# Single-residue variants of a minibinder against PRTRC system protein C

The target is PRTRC system protein C from Cyanobacteriota.

Target sequence: MTSKKKVLISFEGQQHPVDEEIANDDNELRKLLTTYYPDCANADIIRKPGELITVAKRNGSKGVK

Starting minibinder sequence: SERMAIRREMRAILLEFRRILRRLKRRGAPNRDYRRAAREFKRNMRRLIRRIRGGEYGGFSNEELMSIFLEAAEDNEPLVFFPAHIALPSVLNQ

Structure prediction before any mutation:
Amino acid sequence: MTSKKKVLISFEGQQHPVDEEIANDDNELRKLLTTYYPDCANADIIRKPGELITVAKRNGSKGVK
Amino acid sequence: SERMAIRREMRAILLEFRRILRRLKRRGAPNRDYRRAAREFKRNMRRLIRRIRGGEYGGFSNEELMSIFLEAAEDNEPLVFFPAHIALPSVLNQ
């Protein structure tokens, strides 16, 4: 039986529940995010003790309105 | 109840989305097809929300609609749940 435990990740200033097994695997997390957000292919996945996993997109697009 | 009816409709939209995504995965489809499916899901949810707010059901707050959505989406895999969880707040704030 597959665990359904979710953990929160920080992405674009918001917290998103993601299955723990995905969140704890850089490749799987990047694949999930990149599926829907192509800019995440080279995003930084920041893992610090006691902090939420943080996904920071590298800013390669223009910040227009 | 109206709450249960809304949950059933949200569940139906989610299950159709899941069916499409599972087909895309089996076929090795490119990511643009996943994004297109997610946009279709978002449009379907927007239509439902507009029907709810247009009086088909009693008044429901955004918090109540999100709570119903989380119940309807409870057992979905990450490929389904992640884009759906992002889309609904966007729709509710329309």
């Amino acid at each position: 039986m597959t665990s359904k435990k979710k953990v929160l990740i920080s992405f674009e200033g918001q917290q998103h529940p993601v299955d723990e097994e995905i969140a704890n695997d850089d490749n799987e997390l990047r694949k999930l995010l990149t599926t829907y957000y192509p800019d995440c292919a080279n995003a930084d996945i920041i893992r610090k003790p006691g902090e939420l996993i943080t996904v920071a997109k590298r800013n390669g697009s223009k910040g227009v309105k | 109840s109206e709450r249960m009816a809304i949950r059933r409709e949200m569940r139906a939209i989610l299950l159709e989305f899941r069916r499409i995504l599972r087909r895309l995965k089996r076929r090795g489809a490119p990511n643009r097809d996943y994004r297109r499916a997610a946009r279709e899901f978002k449009r379907n949810m927007r239509r439902l929300i507009r029907r709810i707010r247009g009086g088909e059901y009693g008044g429901f707050s955004n918090e109540e609609l999100m709570s119903i959505f989380l119940e309807a989406a409870e057992d979905n895999e990450p490929l389904v749940f992640f884009p759906a969880h992002i889309a609904l707040p966007s729709v509710l704030n329309q």

All structures and effects on binding described here are predicted by computation, and none has been measured.

## L79G

Replacing binder Leu79 with glycine gives a variant that ranks far worse than the starting design, which remains the parent. Leu79, in helix 4, rests against target Tyr36 and makes a backbone hydrogen bond to it. With glycine, the model cannot place the binder reliably. Glycine has no side chain and makes a backbone more flexible, so it may unsettle the geometry behind that bond.

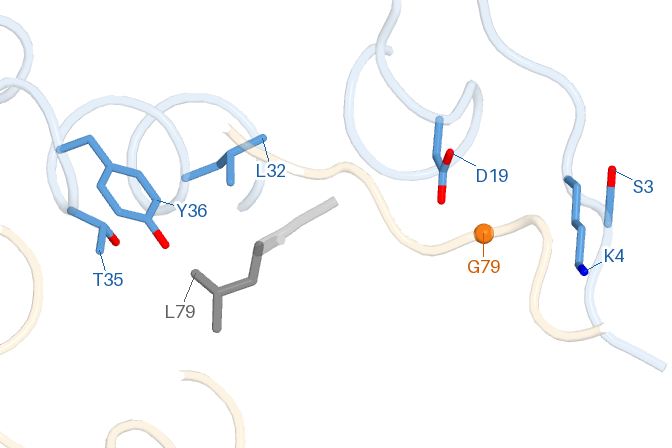
L79G laid onto the parent's pose, with the old side chain in gray, the new residue in orange and target residues, including Leu32, Thr35 and Tyr36, in blue. The close-ups each come from a single predicted structure, whose polar contacts are dashed; the text goes by what most predictions agree on, which may be fewer bonds.

## I86V

The I86V variant scores far above the parent and takes its place. Binder Ile86, in helix 4, contacts target His16 and Tyr37; valine keeps both and adds target Phe11. Binder Phe82 also gains contact with Phe11, while binder Phe81 loses target Lys6. Valine is similarly hydrophobic but one carbon smaller, which may let the helix settle more closely against this aromatic patch.

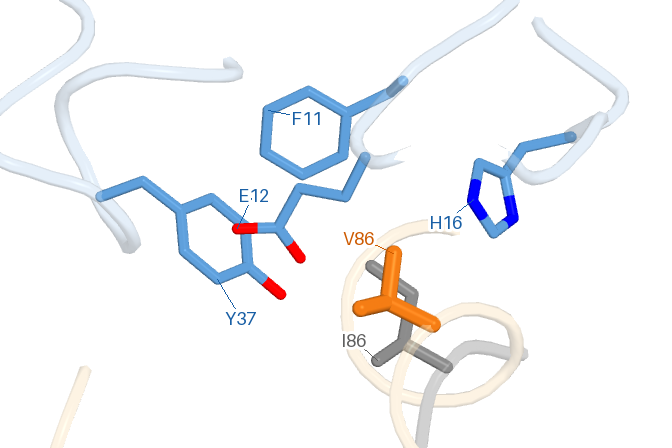
I86V with target Phe11, Glu12, His16 and Tyr37.

## P83A

By the model, P83A makes the design far less likely to bind than the parent, which now carries Val86. Binder Pro83 lies against target Tyr36 from helix 4, and the alanine variant has no dependable predicted placement. Proline offers both a compact nonpolar ring and a constrained backbone, and the loss of either could account for the drop.

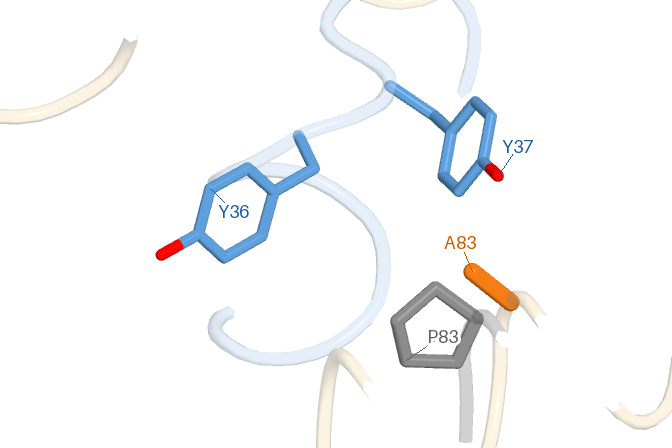
P83A beside target Tyr36 and Tyr37.

## Y34I

With Y34I, in binder helix 2, the design ranks worse than the parent. Isoleucine meets target Thr35 and Tyr36 just as tyrosine does, but contacts are lost elsewhere: binder Arg35 leaves target Pro38, and binder Val86 leaves target Phe11 and Tyr37. A side chain that branches close to the backbone may fit awkwardly here and shift how the binder sits.

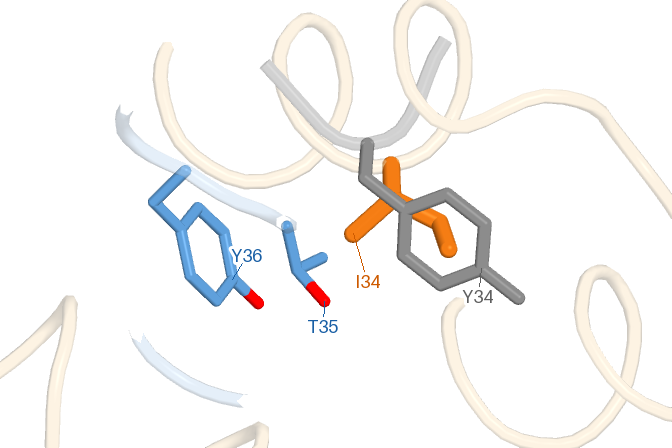
Y34I with target Thr35 and Tyr36.

## F82E

Glutamate in place of binder Phe82 scores far below the parent. From helix 4, the phenylalanine reaches into a largely hydrophobic pocket formed by target Ile9, Phe11, His16, Val18, Leu32, Leu33 and Tyr37, spanning the target's strands and helix. The model finds no convincing complex for the variant, probably because burying a charged carboxylate among these residues is costly.

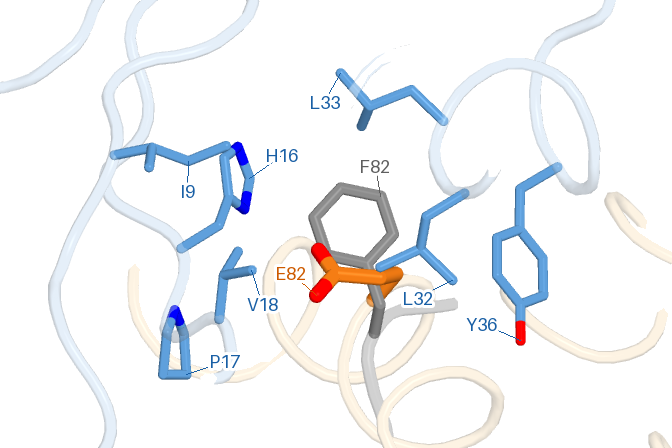
F82E among target residues including Ile9, His16, Val18, Leu32 and Leu33.

## H85F

The H85F change, also in helix 4, ranks far worse than the parent. Binder His85 hydrogen-bonds to target His16 and lies against both His16 and Pro17, whereas phenylalanine retains only Pro17. Binder Val86 also loses target Phe11 and Tyr37, although binder Phe81 regains target Lys6. Phenylalanine lacks the polar ring nitrogens of histidine, which suggests that an aromatic ring alone is insufficient here.

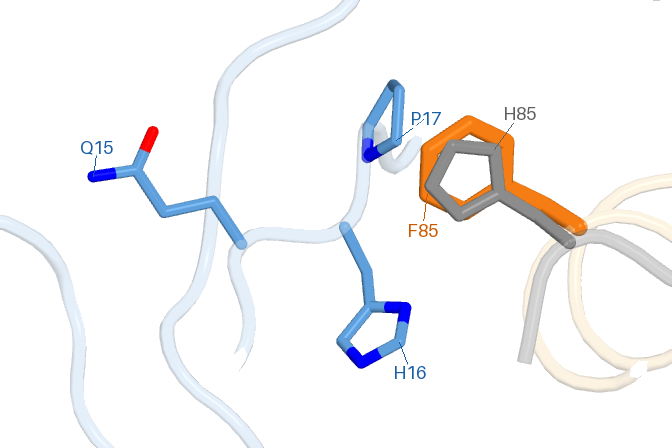
H85F next to target Gln15, His16 and Pro17.

## F82S

Serine at binder position 82 leaves the design far less likely to bind, by the model. The parent's phenyl ring bridges the target's strands and helix, while the variant's position on the target is uncertain. Serine is small and polar and would presumably leave the pocket unfilled, so a poor result at this position does not require a charge.

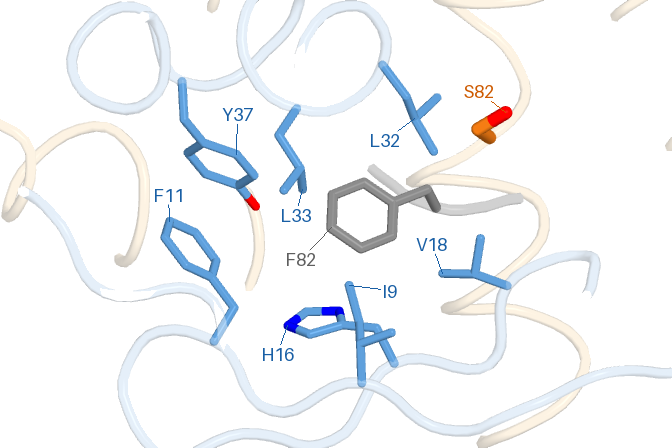
F82S with target Ile9, Phe11, His16, Val18, Leu32, Leu33 and Tyr37.

## Y34S

The Y34S variant scores about level with the parent and is not carried forward. Serine only grazes target Thr35 and Tyr36, against which binder Tyr34 rests, and binder Val86 loses target Tyr37. The tyrosine ring therefore appears dispensable. The penalty for isoleucine more likely reflects its own shape than the removal of that ring.

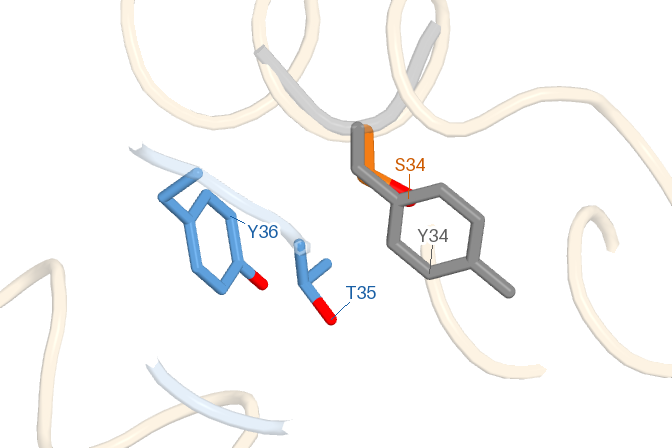
Y34S beside target Thr35 and Tyr36.

## L21R

Changing binder Leu21 to arginine puts the design far below the parent. This helix 1 leucine makes only glancing contact with target Tyr36, yet the variant yields no reliable complex. So slight a contact does not explain the outcome. A long, charged side chain may disturb the packing of the binder's own helices near the interface.

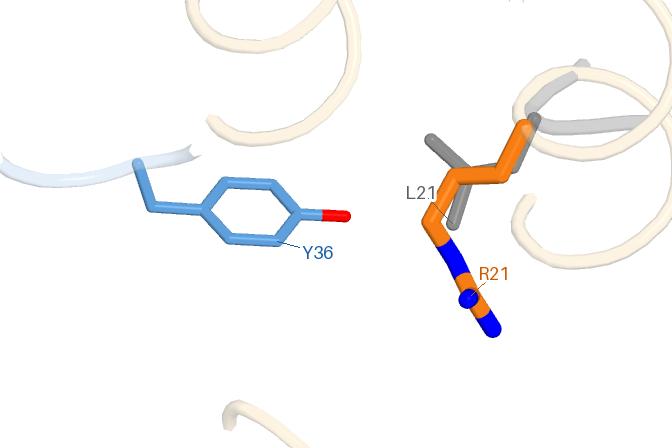
L21R laid onto the parent's pose, with target Tyr36.

## F81Q

F81Q ranks far worse than the parent. Binder Phe81, in helix 4, sits against target Pro17, and with glutamine the model no longer settles on a binding arrangement. Aromatic rings often stack favorably on proline, and a flexible polar amide is probably a poor substitute for that flat surface.

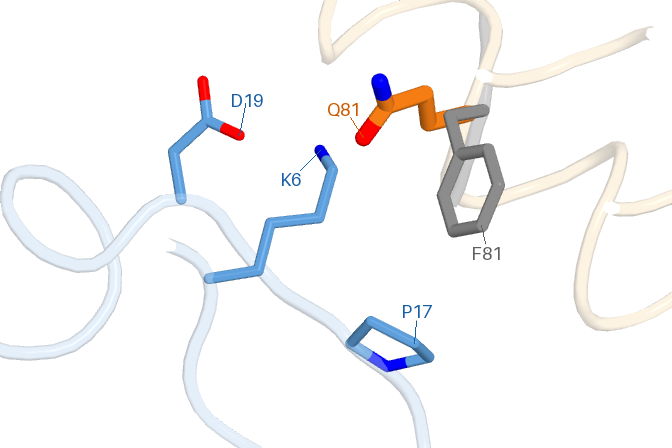
F81Q laid onto the parent's pose, with target Lys6, Pro17 and Asp19.

## F82I

Isoleucine at binder position 82 scores far below the parent. It keeps target His16, Leu32 and Leu33 but misses Ile9, Phe11, Val18 and Tyr37. Its neighbors adjust as well: binder Pro78 trades target Asp19 for Val18, binder Leu79 gains target Leu32, and binder His85 and Val86 lose target Pro17 and His16, respectively. Hydrophobicity alone seems inadequate without the reach and shape of the phenyl ring.

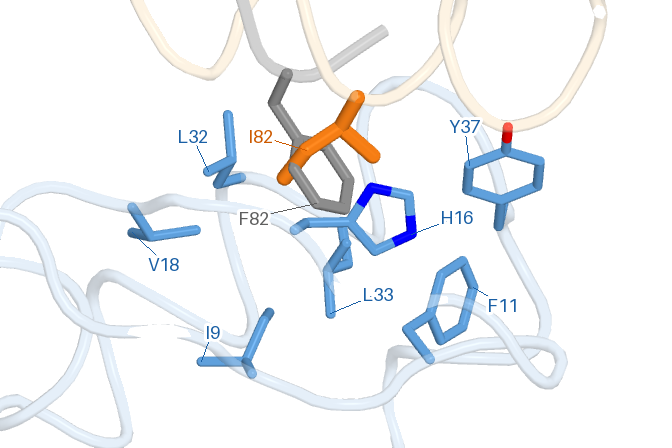
F82I among target Ile9, Phe11, His16, Val18, Leu32, Leu33 and Tyr37.

## P78D

The model rates P78D as far less likely to bind than the parent. Binder Pro78, in helix 4, touches target Asp19, Ile22 and Leu32; no trustworthy placement emerges for the variant. Aspartate would bring a negative charge close to both an acidic residue and nonpolar side chains, a plausible mismatch. Losing proline's backbone constraint may add to the cost.

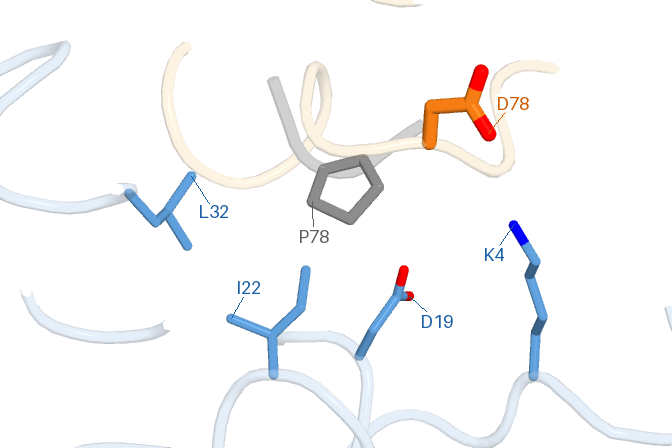
P78D with target Lys4, Asp19, Ile22 and Leu32.

## L79Q

Glutamine at binder position 79 ranks about the same as the parent, so leucine is retained. The backbone hydrogen bond to target Tyr36 persists, and leucine's nonpolar contact with that residue gives way to an additional hydrogen bond. Taken with L79G, this suggests that the position accepts either polar or nonpolar character, provided the residue supports the backbone geometry and engages Tyr36.

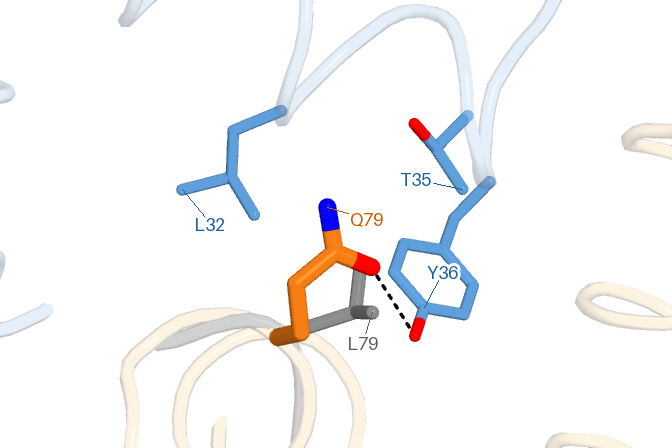
L79Q near target Leu32, Thr35 and Tyr36.

## H85K

The H85K variant scores far below the parent. Binder His85 contacts target His16 and Pro17, but with lysine the predicted complex is too uncertain to assign contacts. Lysine can donate hydrogen bonds, although it is flexible, charged and has no ring. Together with H85F, the result suggests a preference for histidine's combination of a compact ring and hydrogen bonding.

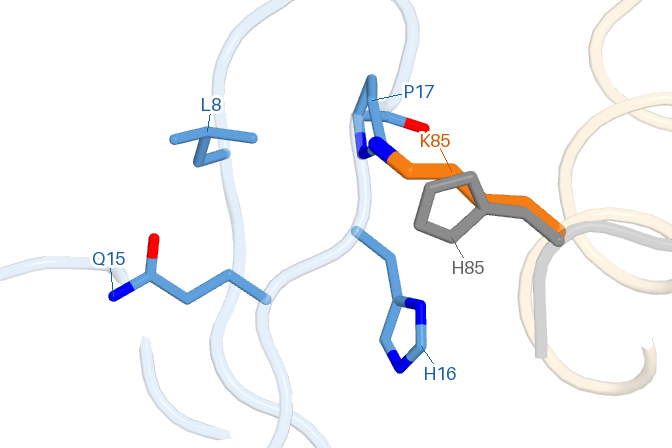
H85K laid onto the parent's pose, with target Leu8, Gln15, His16 and Pro17.

## V86F

Phenylalanine in place of binder Val86 ranks worse than the parent. It preserves the contacts with target Phe11, His16 and Tyr37 and extends to Glu12, so lost contacts do not explain the decline. Valine outranks both isoleucine and phenylalanine here, suggesting that a compact fit matters more than touching additional target surface.

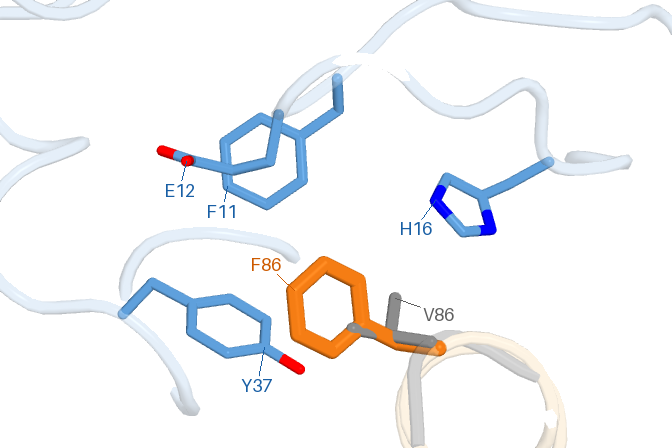
V86F with target Phe11, Glu12, His16 and Tyr37.

## E74T

With E74T, the design is far less likely to bind, according to the model. Binder Glu74 lies in a loop and has no consistent contact with the target, yet the variant cannot be positioned with confidence. The contacts offer no explanation. One possibility is that the change alters the loop that leads into helix 4.

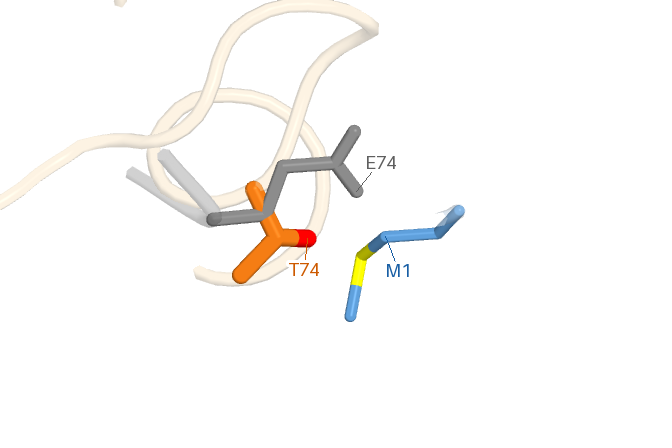
E74T laid onto the parent's pose, with target Met1.

## F82Y

Tyrosine at binder position 82 ranks far worse than the parent. It differs from phenylalanine only by a hydroxyl group, but the model no longer arrives at a well-defined complex. In the parent's arrangement, that hydroxyl would probably lie among nonpolar target residues such as Ile9, Val18 and Leu33, where it may lack both room and a hydrogen-bonding partner.

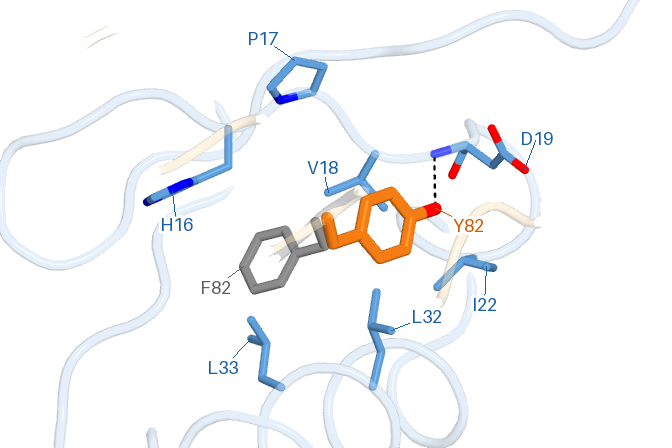
F82Y with target residues including His16, Val18, Ile22, Leu32 and Leu33.

## F82W

F82W scores far below the parent. Tryptophan reaches all the target residues that binder Phe82 does, and the only contact lost is between binder Val86 and target Phe11. That small difference hardly accounts for so large a drop. The bulkier indole may crowd the pocket, touching the same residues while fitting them less well.

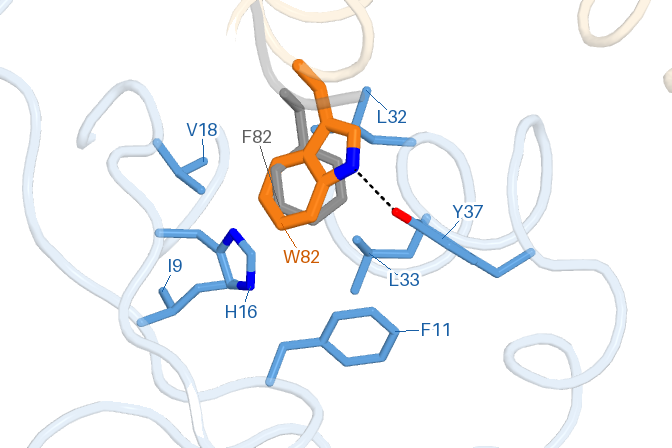
F82W among target Ile9, Phe11, His16, Val18, Leu32, Leu33 and Tyr37.

## L21V

The L21V variant ranks better than the parent, and the change is kept. Like leucine, valine only brushes target Tyr36, but binder Phe17, a turn away in helix 1, now comes to rest against that tyrosine. The benefit may thus be indirect. A smaller side chain could make room for Phe17 while preserving the nonpolar character that arginine lacks.

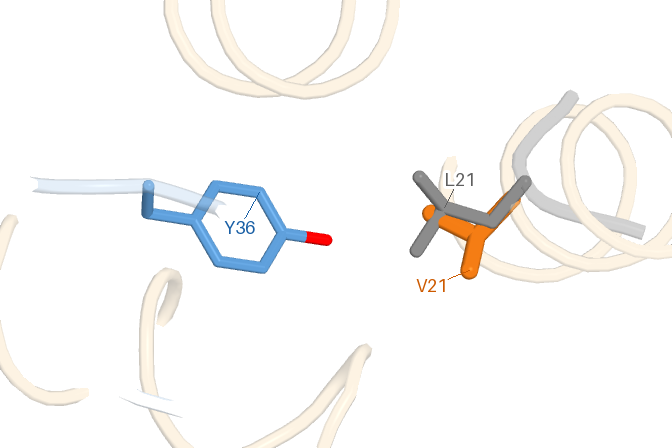
L21V beside target Tyr36.

## L21V/I86V

The best design overall carries L21V/I86V. It ranks far better than the starting design, and its interface is predicted with confidence.

Final sequence: SERMAIRREMRAILLEFRRIVRRLKRRGAPNRDYRRAAREFKRNMRRLIRRIRGGEYGGFSNEELMSIFLEAAEDNEPLVFFPAHVALPSVLNQ

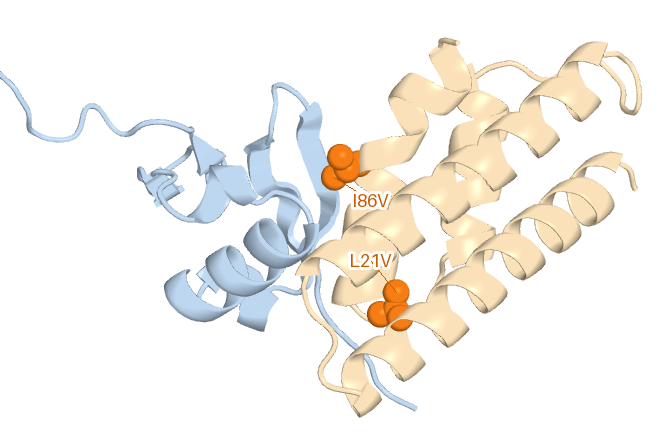
The whole final complex, with the target in pale blue, the binder in pale orange and the L21V/I86V side chains as orange spheres.

## What the predictions favor against this target

The predictions favor an interface built around binder helix 4, with phenylalanine at position 82 filling the hydrophobic pocket between the target's strands and helix. Around it, they favor Pro78 against target Ile22 and Leu32, Phe81 against target Pro17, His85 hydrogen-bonded to target His16, and a compact Val86 against target Phe11, His16 and Tyr37.

Target Tyr36 is the other focus of the modelled interface, surrounded by binder Phe17, Tyr34, Arg35, Ala38, Leu79 and Pro83. Proline is preferred to alanine at binder position 83, whereas position 79 accepts leucine or glutamine and position 34 accepts tyrosine or serine. Binder residues with little or no target contact also matter: the model prefers a small nonpolar valine at 21 and glutamate over threonine at 74.

In the binder, the predictions argue against the charged replacements tried at 21, 78, 82 and 85, glycine at 79, isoleucine at 34, glutamine at 81, phenylalanine at 85 and the larger hydrophobic residues tried at 86. They argue most consistently against replacing Phe82, where every alternative tested ranks far worse, including the aromatic tyrosine and tryptophan.